Scientist: The target is a DUF5824 domain-containing protein: MAAPEKYQKMFGAERANKIYRRGLGAYYSSGSRPKMSAHQWAVARLKAHAKGKSTVKKADADLFRKKKA
The starting minibinder is: NEVAADDAALDNEEPPDEGYFGRIGRILAYTYSDDKLAKMSAKQIESALGFVKEFLAMVGDFPKLARKYKRFIKSVEAALAKARQ

Co-folded model of the target and the binder:
Amino acid sequence: MAAPEKYQKMFGAERANKIYRRGLGAYYSSGSRPKMSAHQWAVARLKAHAKGKSTVKKADADLFRKKKA
Amino acid sequence: NEVAADDAALDNEEPPDEGYFGRIGRILAYTYSDDKLAKMSAKQIESALGFVKEFLAMVGDFPKLARKYKRFIKSVEAALAKARQ
Repeated sequence: MAAPEKYQKMFGAERANKIYRRGLGAYYSSGSRPKMSAHQWAVARLKAHAKGKSTVKKADADLFRKKKA
Repeated sequence: NEVAADDAALDNEEPPDEGYFGRIGRILAYTYSDDKLAKMSAKQIESALGFVKEFLAMVGDFPKLARKYKRFIKSVEAALAKARQ
């Protein structure tokens, strides 16, 4: 199951799919789900990243770290 | 019960603006209202709290939503403390 193509273009396929899968994982492991689909929840997470502010990026900071000296 | 959540209004093509996230917030408030939380186990409320906290991170750019859902988190945390007793 993959993130919508526009987010793959925006963040790169690997990163976009990891963000998307984190949204799905939280949704499917839950004992009380919001009244929205898993896809809608995972896309909401991607849309928050697309907004351009860093607040949601703190939650996924490991996905945006660079391996540099 | 007859008040539909805004789930039918979510459009995956919609831009990430305050209207979009406002509808998600209303879905969460409907899902985890006080009467619903009172019927949930501690484990279910922990899950609800996780969703609302994640939503708060999504709406950091929208001060009105952020304030509203910080208060909502306190309500959910109170319900969790009760359920754990």

Colleague: All structures and outcomes here are computed, not measured in experiments.

Scientist: What does P16V/I27M/M58F/D61Q do to the binder?

Colleague: Predicted binding is greatly reduced, and the candidate cannot be placed reliably. In the parent, Pro16 rests on target Lys47, Ile27 on target Lys35 and Met36, and Asp61 on target Lys53. Met58 fits among the target's Trp41, Ala44, Arg45 and Ala48. A rigid phenylalanine may crowd that site, but no mutation can be blamed individually.

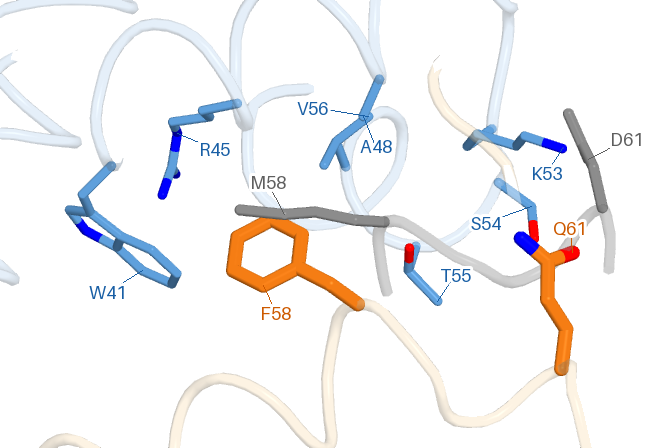
M58F and D61Q near target Trp41, Arg45 and Lys53, with old side chains gray, new ones orange and target residues blue. Only one of the repeated predictions is pictured each time, with dashes for its possible hydrogen bonds; some don't hold up in repeat predictions, and the text doesn't count them.

Scientist: What about F55L?

Colleague: It comes out far behind in the prediction, with no dependable binding position. Phe55, in binder helix 4, only grazes target Trp41, so contacts hardly explain this. Its ring may support the binder's own fold.

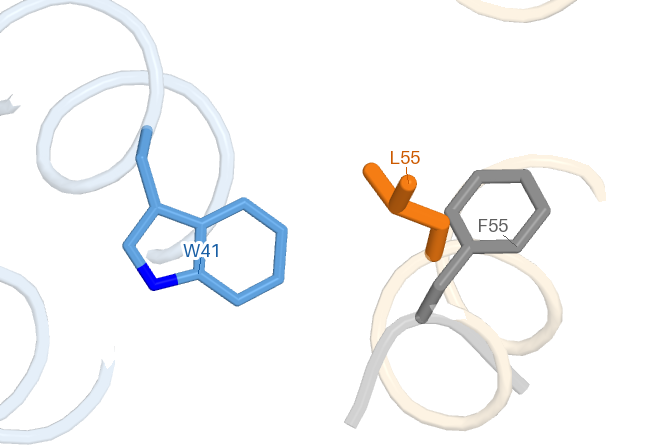
F55L beside target Trp41.

Scientist: And D7V?

Colleague: Computed binding goes up, making this the parent. In helix 1, Asp7 only brushed target Gln40, whereas Val7 hydrogen-bonds to it through the backbone. Binder Ser47 gains packing on target Gly31, while binder Thr31 loses packing on target Lys35. A small, uncharged side chain may let the helix sit closer.

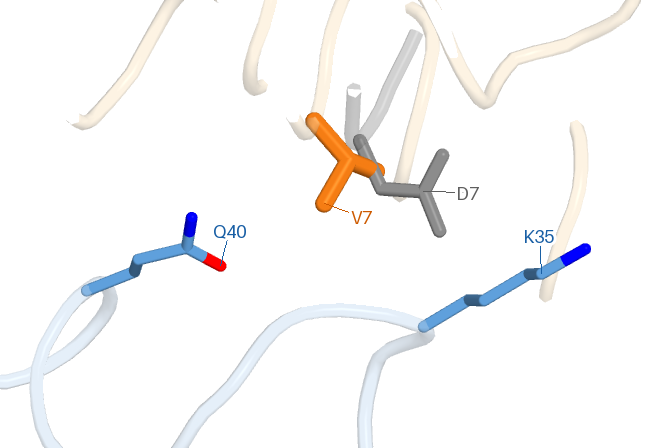
D7V near target Lys35 and Gln40.

Scientist: How does T31S fare?

Colleague: Predicted binding is essentially unchanged, so the parent stays. Like threonine, serine at this helix 2 position touches target Pro34 and hydrogen-bonds to the backbone of target Lys35. Binder Tyr32 also gains contact with that proline. Threonine's methyl group seems dispensable.

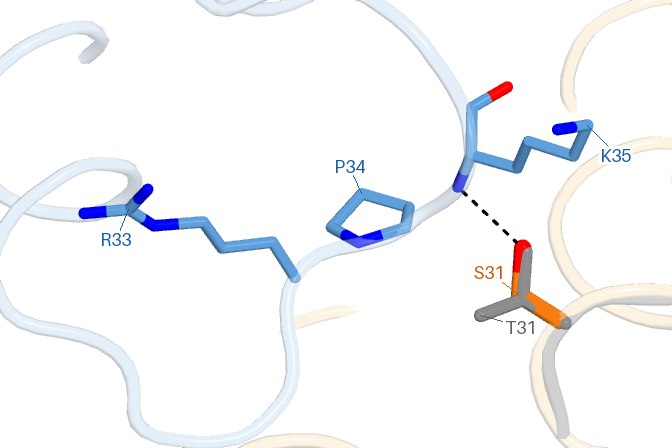
T31S beside target Pro34 and Lys35.

Scientist: Next is V7D/L28P/F55H/A57L.

Colleague: The calculation strongly disfavors it and yields no trustworthy complex. The mutations undo Val7, alter Phe55, and replace Leu28 and Ala57, which lie against target Pro34 and Thr55, respectively. Proline could disrupt helix 2, though its effect is not isolated.

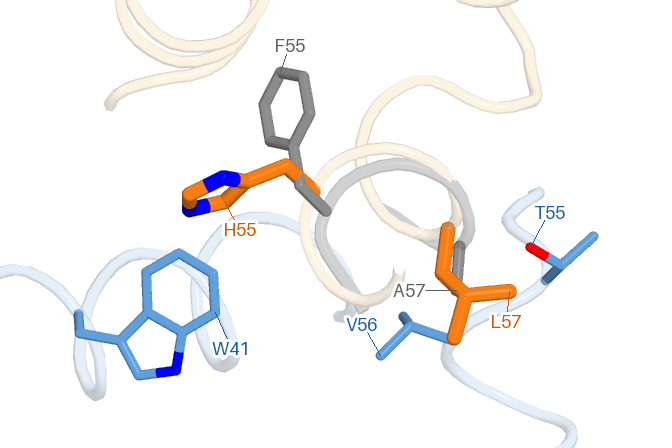
A57L and F55H, overlaid on the parent's pose, near target Trp41, Thr55 and Val56.

Scientist: What happens with D11Y?

Colleague: Computed binding drops sharply, leaving the binder's placement uncertain. The parent's Asp11, in helix 1, hydrogen-bonds to target Gln40. A bulky ring probably cannot reproduce that short polar link.

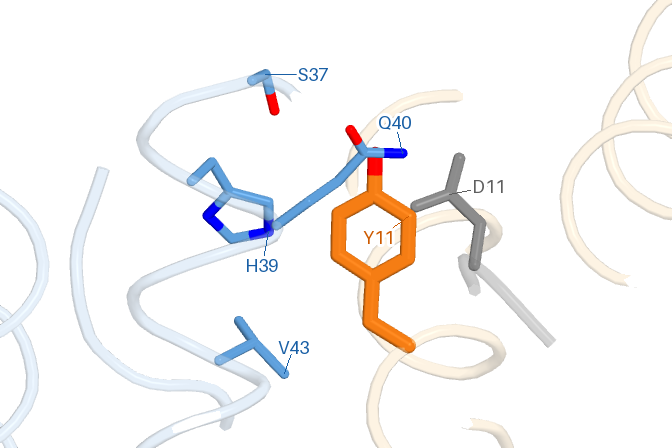
D11Y near target His39, Gln40 and Val43.

Scientist: And E54K?

Colleague: It is predicted to be highly damaging, with no convincing pose. Glu54, in helix 4, lies against target Trp41 and forms a salt bridge with target Arg45. Lysine would put like charges together, a plausible cause.

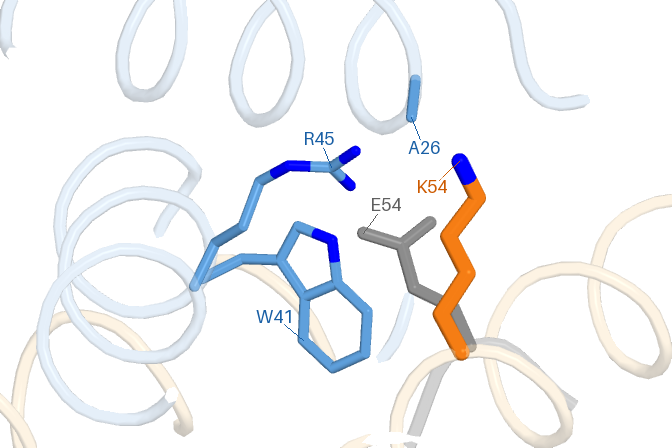
E54K, overlaid on the parent's pose, near target Trp41 and Arg45.

Scientist: What does Y20L give?

Colleague: The candidate falls far behind in the prediction, and its docking is unresolved. Tyr20, in helix 2, covers target Ala44 and Lys47. Leucine probably lacks the reach and flat face to do likewise.

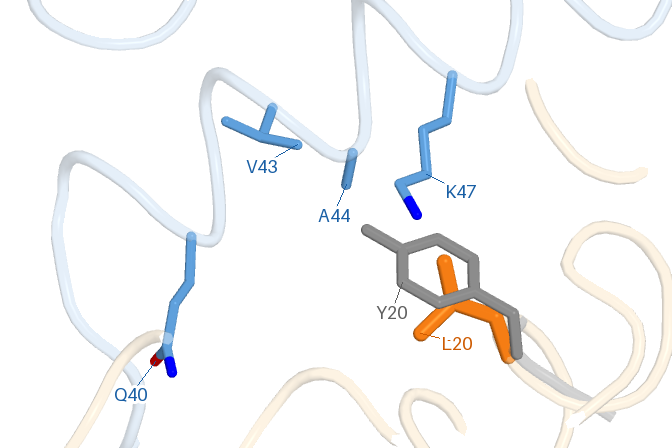
Y20L, overlaid on the parent's pose, near target Ala44 and Lys47.

Scientist: How about A57G?

Colleague: Predicted binding is much reduced. In helix 4, Ala57 packs against target Thr55 and hydrogen-bonds to it through the backbone. Glycine still makes backbone bonds, to target Thr55 and Val56, but loses the packing. Although binder Phe55 settles against target Trp41, contacts with target Lys6, Lys35 and Met36 are lost elsewhere. Glycine may also loosen the helix.

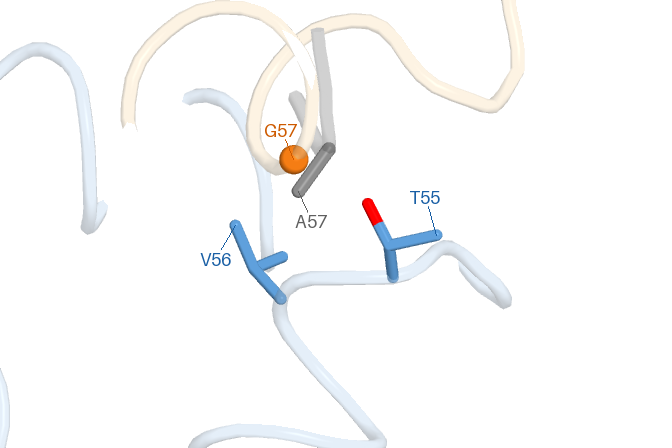
A57G beside target Thr55 and Val56.

Scientist: And L10V?

Colleague: It is heavily disfavored by the calculation, and no reliable arrangement emerges. Leu10 reaches from helix 1 to target Met36 and Gln40. Valine is shorter and branches next to the backbone, so it may fit poorly.

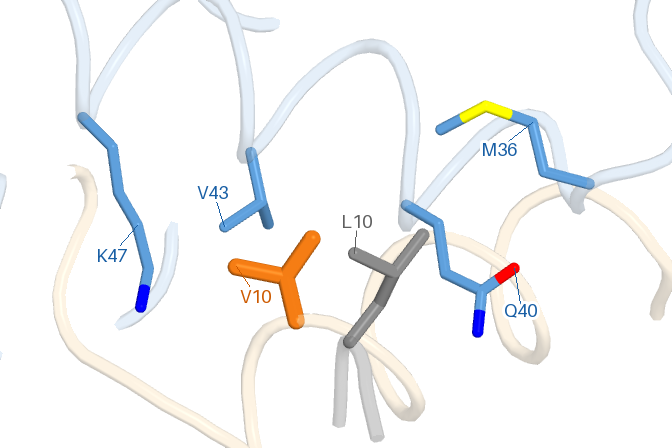
L10V, overlaid on the parent's pose, near target Met36 and Gln40.

Scientist: What follows from F62D?

Colleague: Computed binding goes down. Phe62, in the loop after helix 4, leans on target Lys51, while aspartate makes no lasting contact. Binder Asp11 gains packing on target Gln40, but polar links to target Lys6, Ser32 and Lys51 disappear elsewhere. This lysine apparently suits a nonpolar partner here better than an opposite charge.

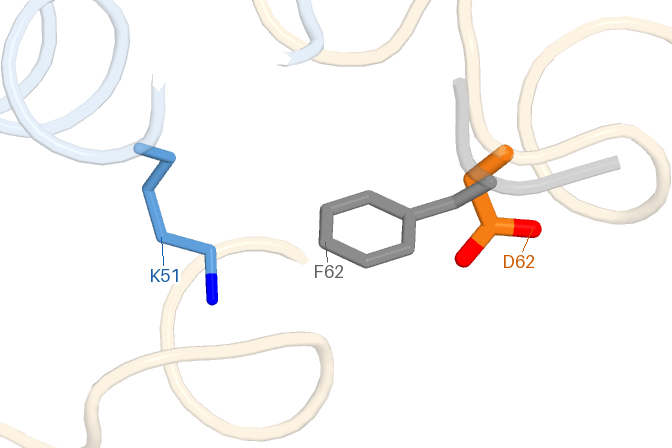
F62D near target Lys51.

Scientist: What about E13Y?

Colleague: The prediction puts it far behind. Glu13, in the loop after helix 1, forms a salt bridge with target Lys6, whereas tyrosine merely skims target Lys47. Binder Ser47 also loses its packing on target Gly31. Losing the charge pair may contribute.

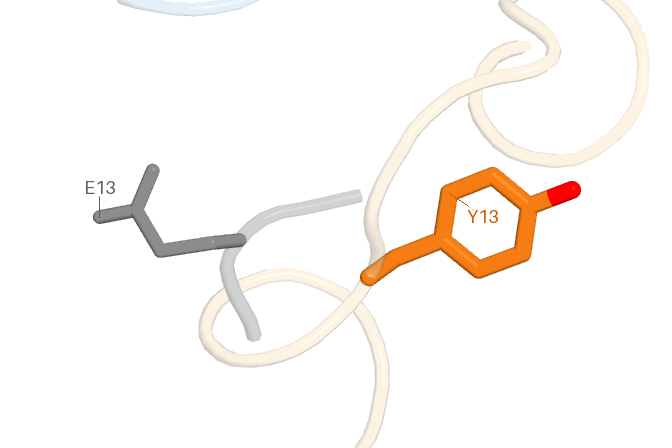
E13Y, with the parent binder overlaid on the new pose.

Scientist: How does D17Y/T31S/K39A/A57T do?

Colleague: It comes out ahead in the prediction and becomes the parent. Asp17, in helix 2, had no stable contact, but Tyr17 lies against target Lys47 and Lys51. Thr57 keeps alanine's contacts and adds a backbone hydrogen bond with target Val56. Ser31 retains threonine's interactions, position 39 stays off the interface, and binder Ser47 loses packing on target Gly31.

Scientist: Which mutation is responsible?

Colleague: That is unresolved. T31S alone was neutral, and the new contacts at 17 and 57 are both plausible contributors.

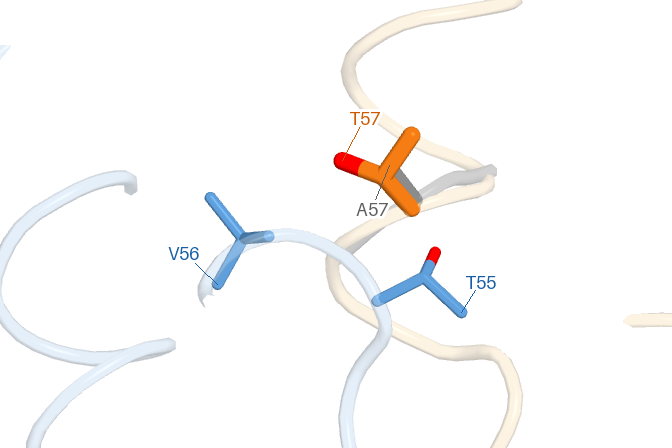
A57T beside target Thr55 and Val56.

Scientist: And L10I/D11S/E13D/E14D?

Colleague: Computed binding falls steeply, with no credible pose. In this parent, Leu10 and Asp11 engage target Gln40, while Glu13 and Glu14 only skirt target Lys47 and Lys6, respectively. Positions 10 and 11 are the likelier culprits, since both were sensitive individually.

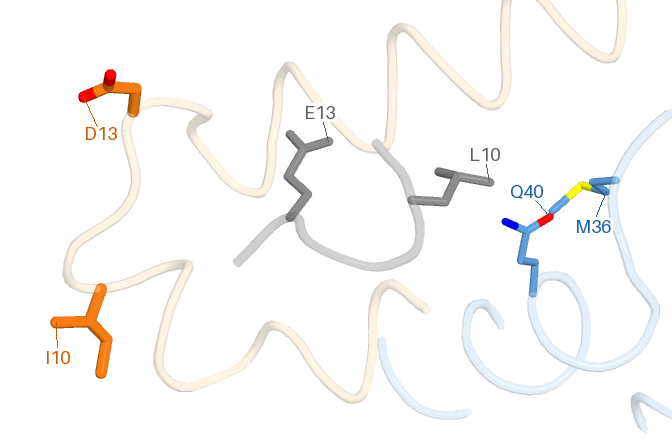
L10I and E13D, overlaid on the parent's pose, near target Met36 and Gln40.

Scientist: What does Y17D/Q44E/T57I/F62W bring?

Colleague: Predicted binding is greatly reduced. Asp17 gives up tyrosine's packing on target Lys47 and Lys51. Ile57 touches target Val56 but loses threonine's backbone-to-backbone bonds. Glu44 keeps its backbone bond to target Ser32, and Trp62 extends from target Lys51 to Lys53. Binder Pro16 gains contacts, while binder Tyr20, Phe21 and Met40 lose some. The losses at 17 and 57 may matter most, but neither is isolated.

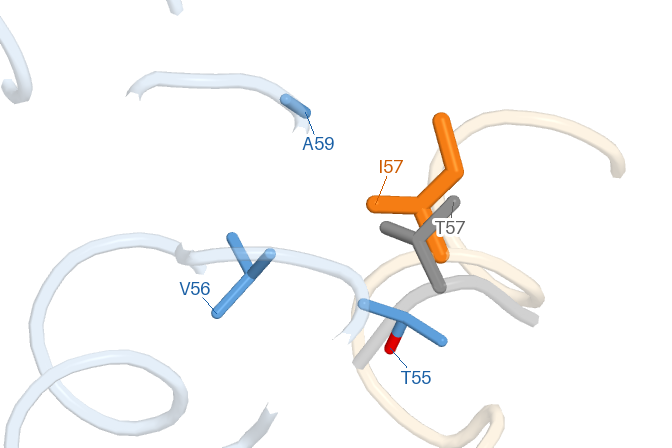
T57I near target Thr55, Val56 and Ala59.

Scientist: How about S47F?

Colleague: It is predicted to be very damaging. Ser47, in helix 4, hydrogen-bonds to target Ser30 and the backbone of target Gly31 and Ser32. Phenylalanine holds no contact, the binder shifts, and its Tyr32, Met40 and Ala48 lose their contacts with target Ser32. That loop seems to need a small polar partner.

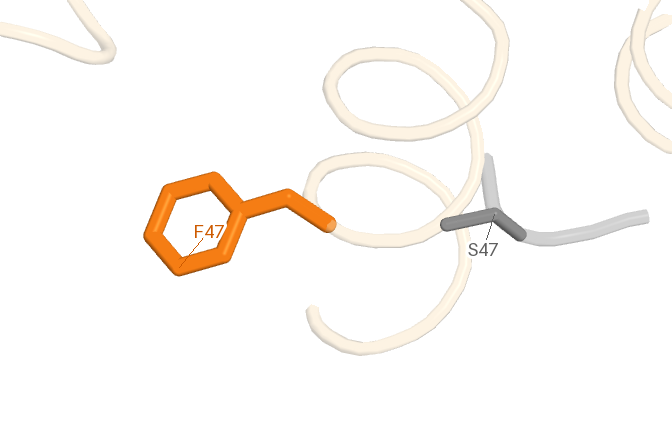
S47F, with the parent binder overlaid on the new pose.

Scientist: And V7Y/F51D/T57Y/F62Q?

Colleague: The calculation strongly disfavors it and finds no settled placement. The parent's Phe51, in helix 4, nestles among target Ala26, Tyr27, Ser30, Pro34 and Trp41, where burying aspartate would probably be costly. Changes at the binder's contacts with target Gln40, Thr55 and Lys51 could also contribute.

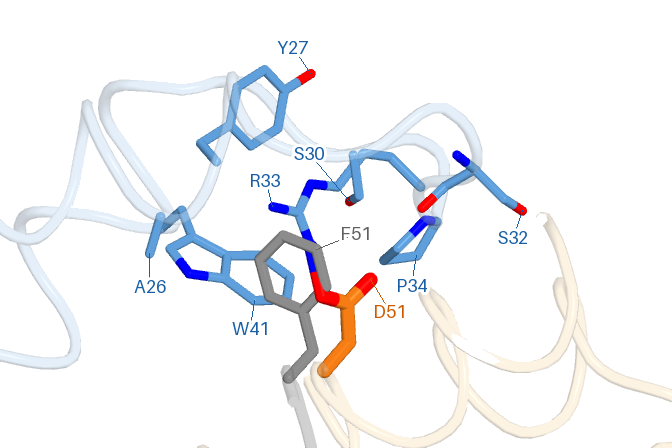
F51D among target Ala26, Tyr27, Ser30, Pro34 and Trp41.

Scientist: What does V7L do?

Colleague: Computed binding goes down. Leucine keeps valine's backbone bond to target Gln40 and adds packing on target Met36, while binder Glu54 gains packing on target Arg45. These contacts do not explain the decline.

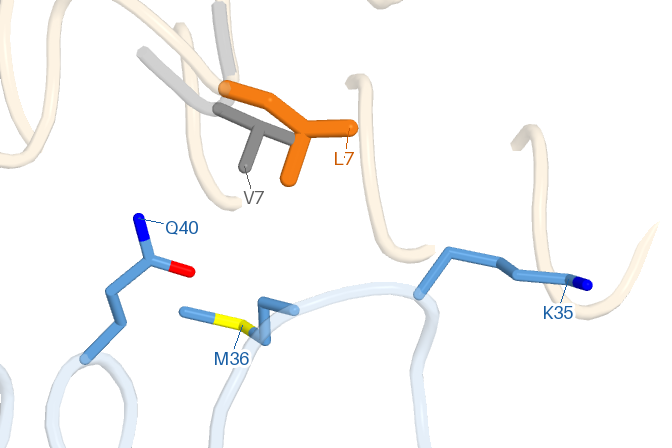
V7L near target Lys35, Met36 and Gln40.

Scientist: Which design is best overall?

Colleague: The one carrying D7V/D17Y/T31S/K39A/A57T. It has a confidently modelled interface and comes out far ahead of the start in the prediction. Its sequence is: NEVAADVAALDNEEPPYEGYFGRIGRILAYSYSDDKLAAMSAKQIESALGFVKEFLTMVGDFPKLARKYKRFIKSVEAALAKARQ

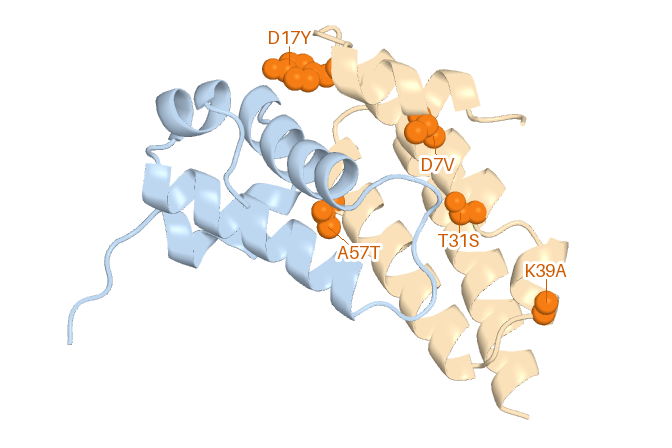
The final complex, with the target pale blue, the binder pale orange and side chains that differ from the start as orange spheres.

Scientist: So what does this target want from a binder?

Colleague: The predictions favor aromatic side chains along the target's lysines: binder Tyr17, Tyr20, Phe21 and Phe62 cover the hydrocarbon stems of target Lys47 and Lys51. Binder Phe51 and Met58 supply nonpolar packing around target Trp41, though they were only changed alongside other residues.

The favored polar partners are binder Glu54 for target Arg45, Asp11 for target Gln40, and a small Ser47 for the target's loop from Ser30 to Ser32. On the binder, the predictions also prefer valine at 7, leucine at 10, glutamate at 13 and phenylalanine at 55. Serine or threonine suits 31, and alanine or threonine fits 57.

They argue against positive charge at 54, bulky rings at 11, 13 or 47, glycine at 57, and replacing the aromatics at 20, 55 or 62 with smaller residues.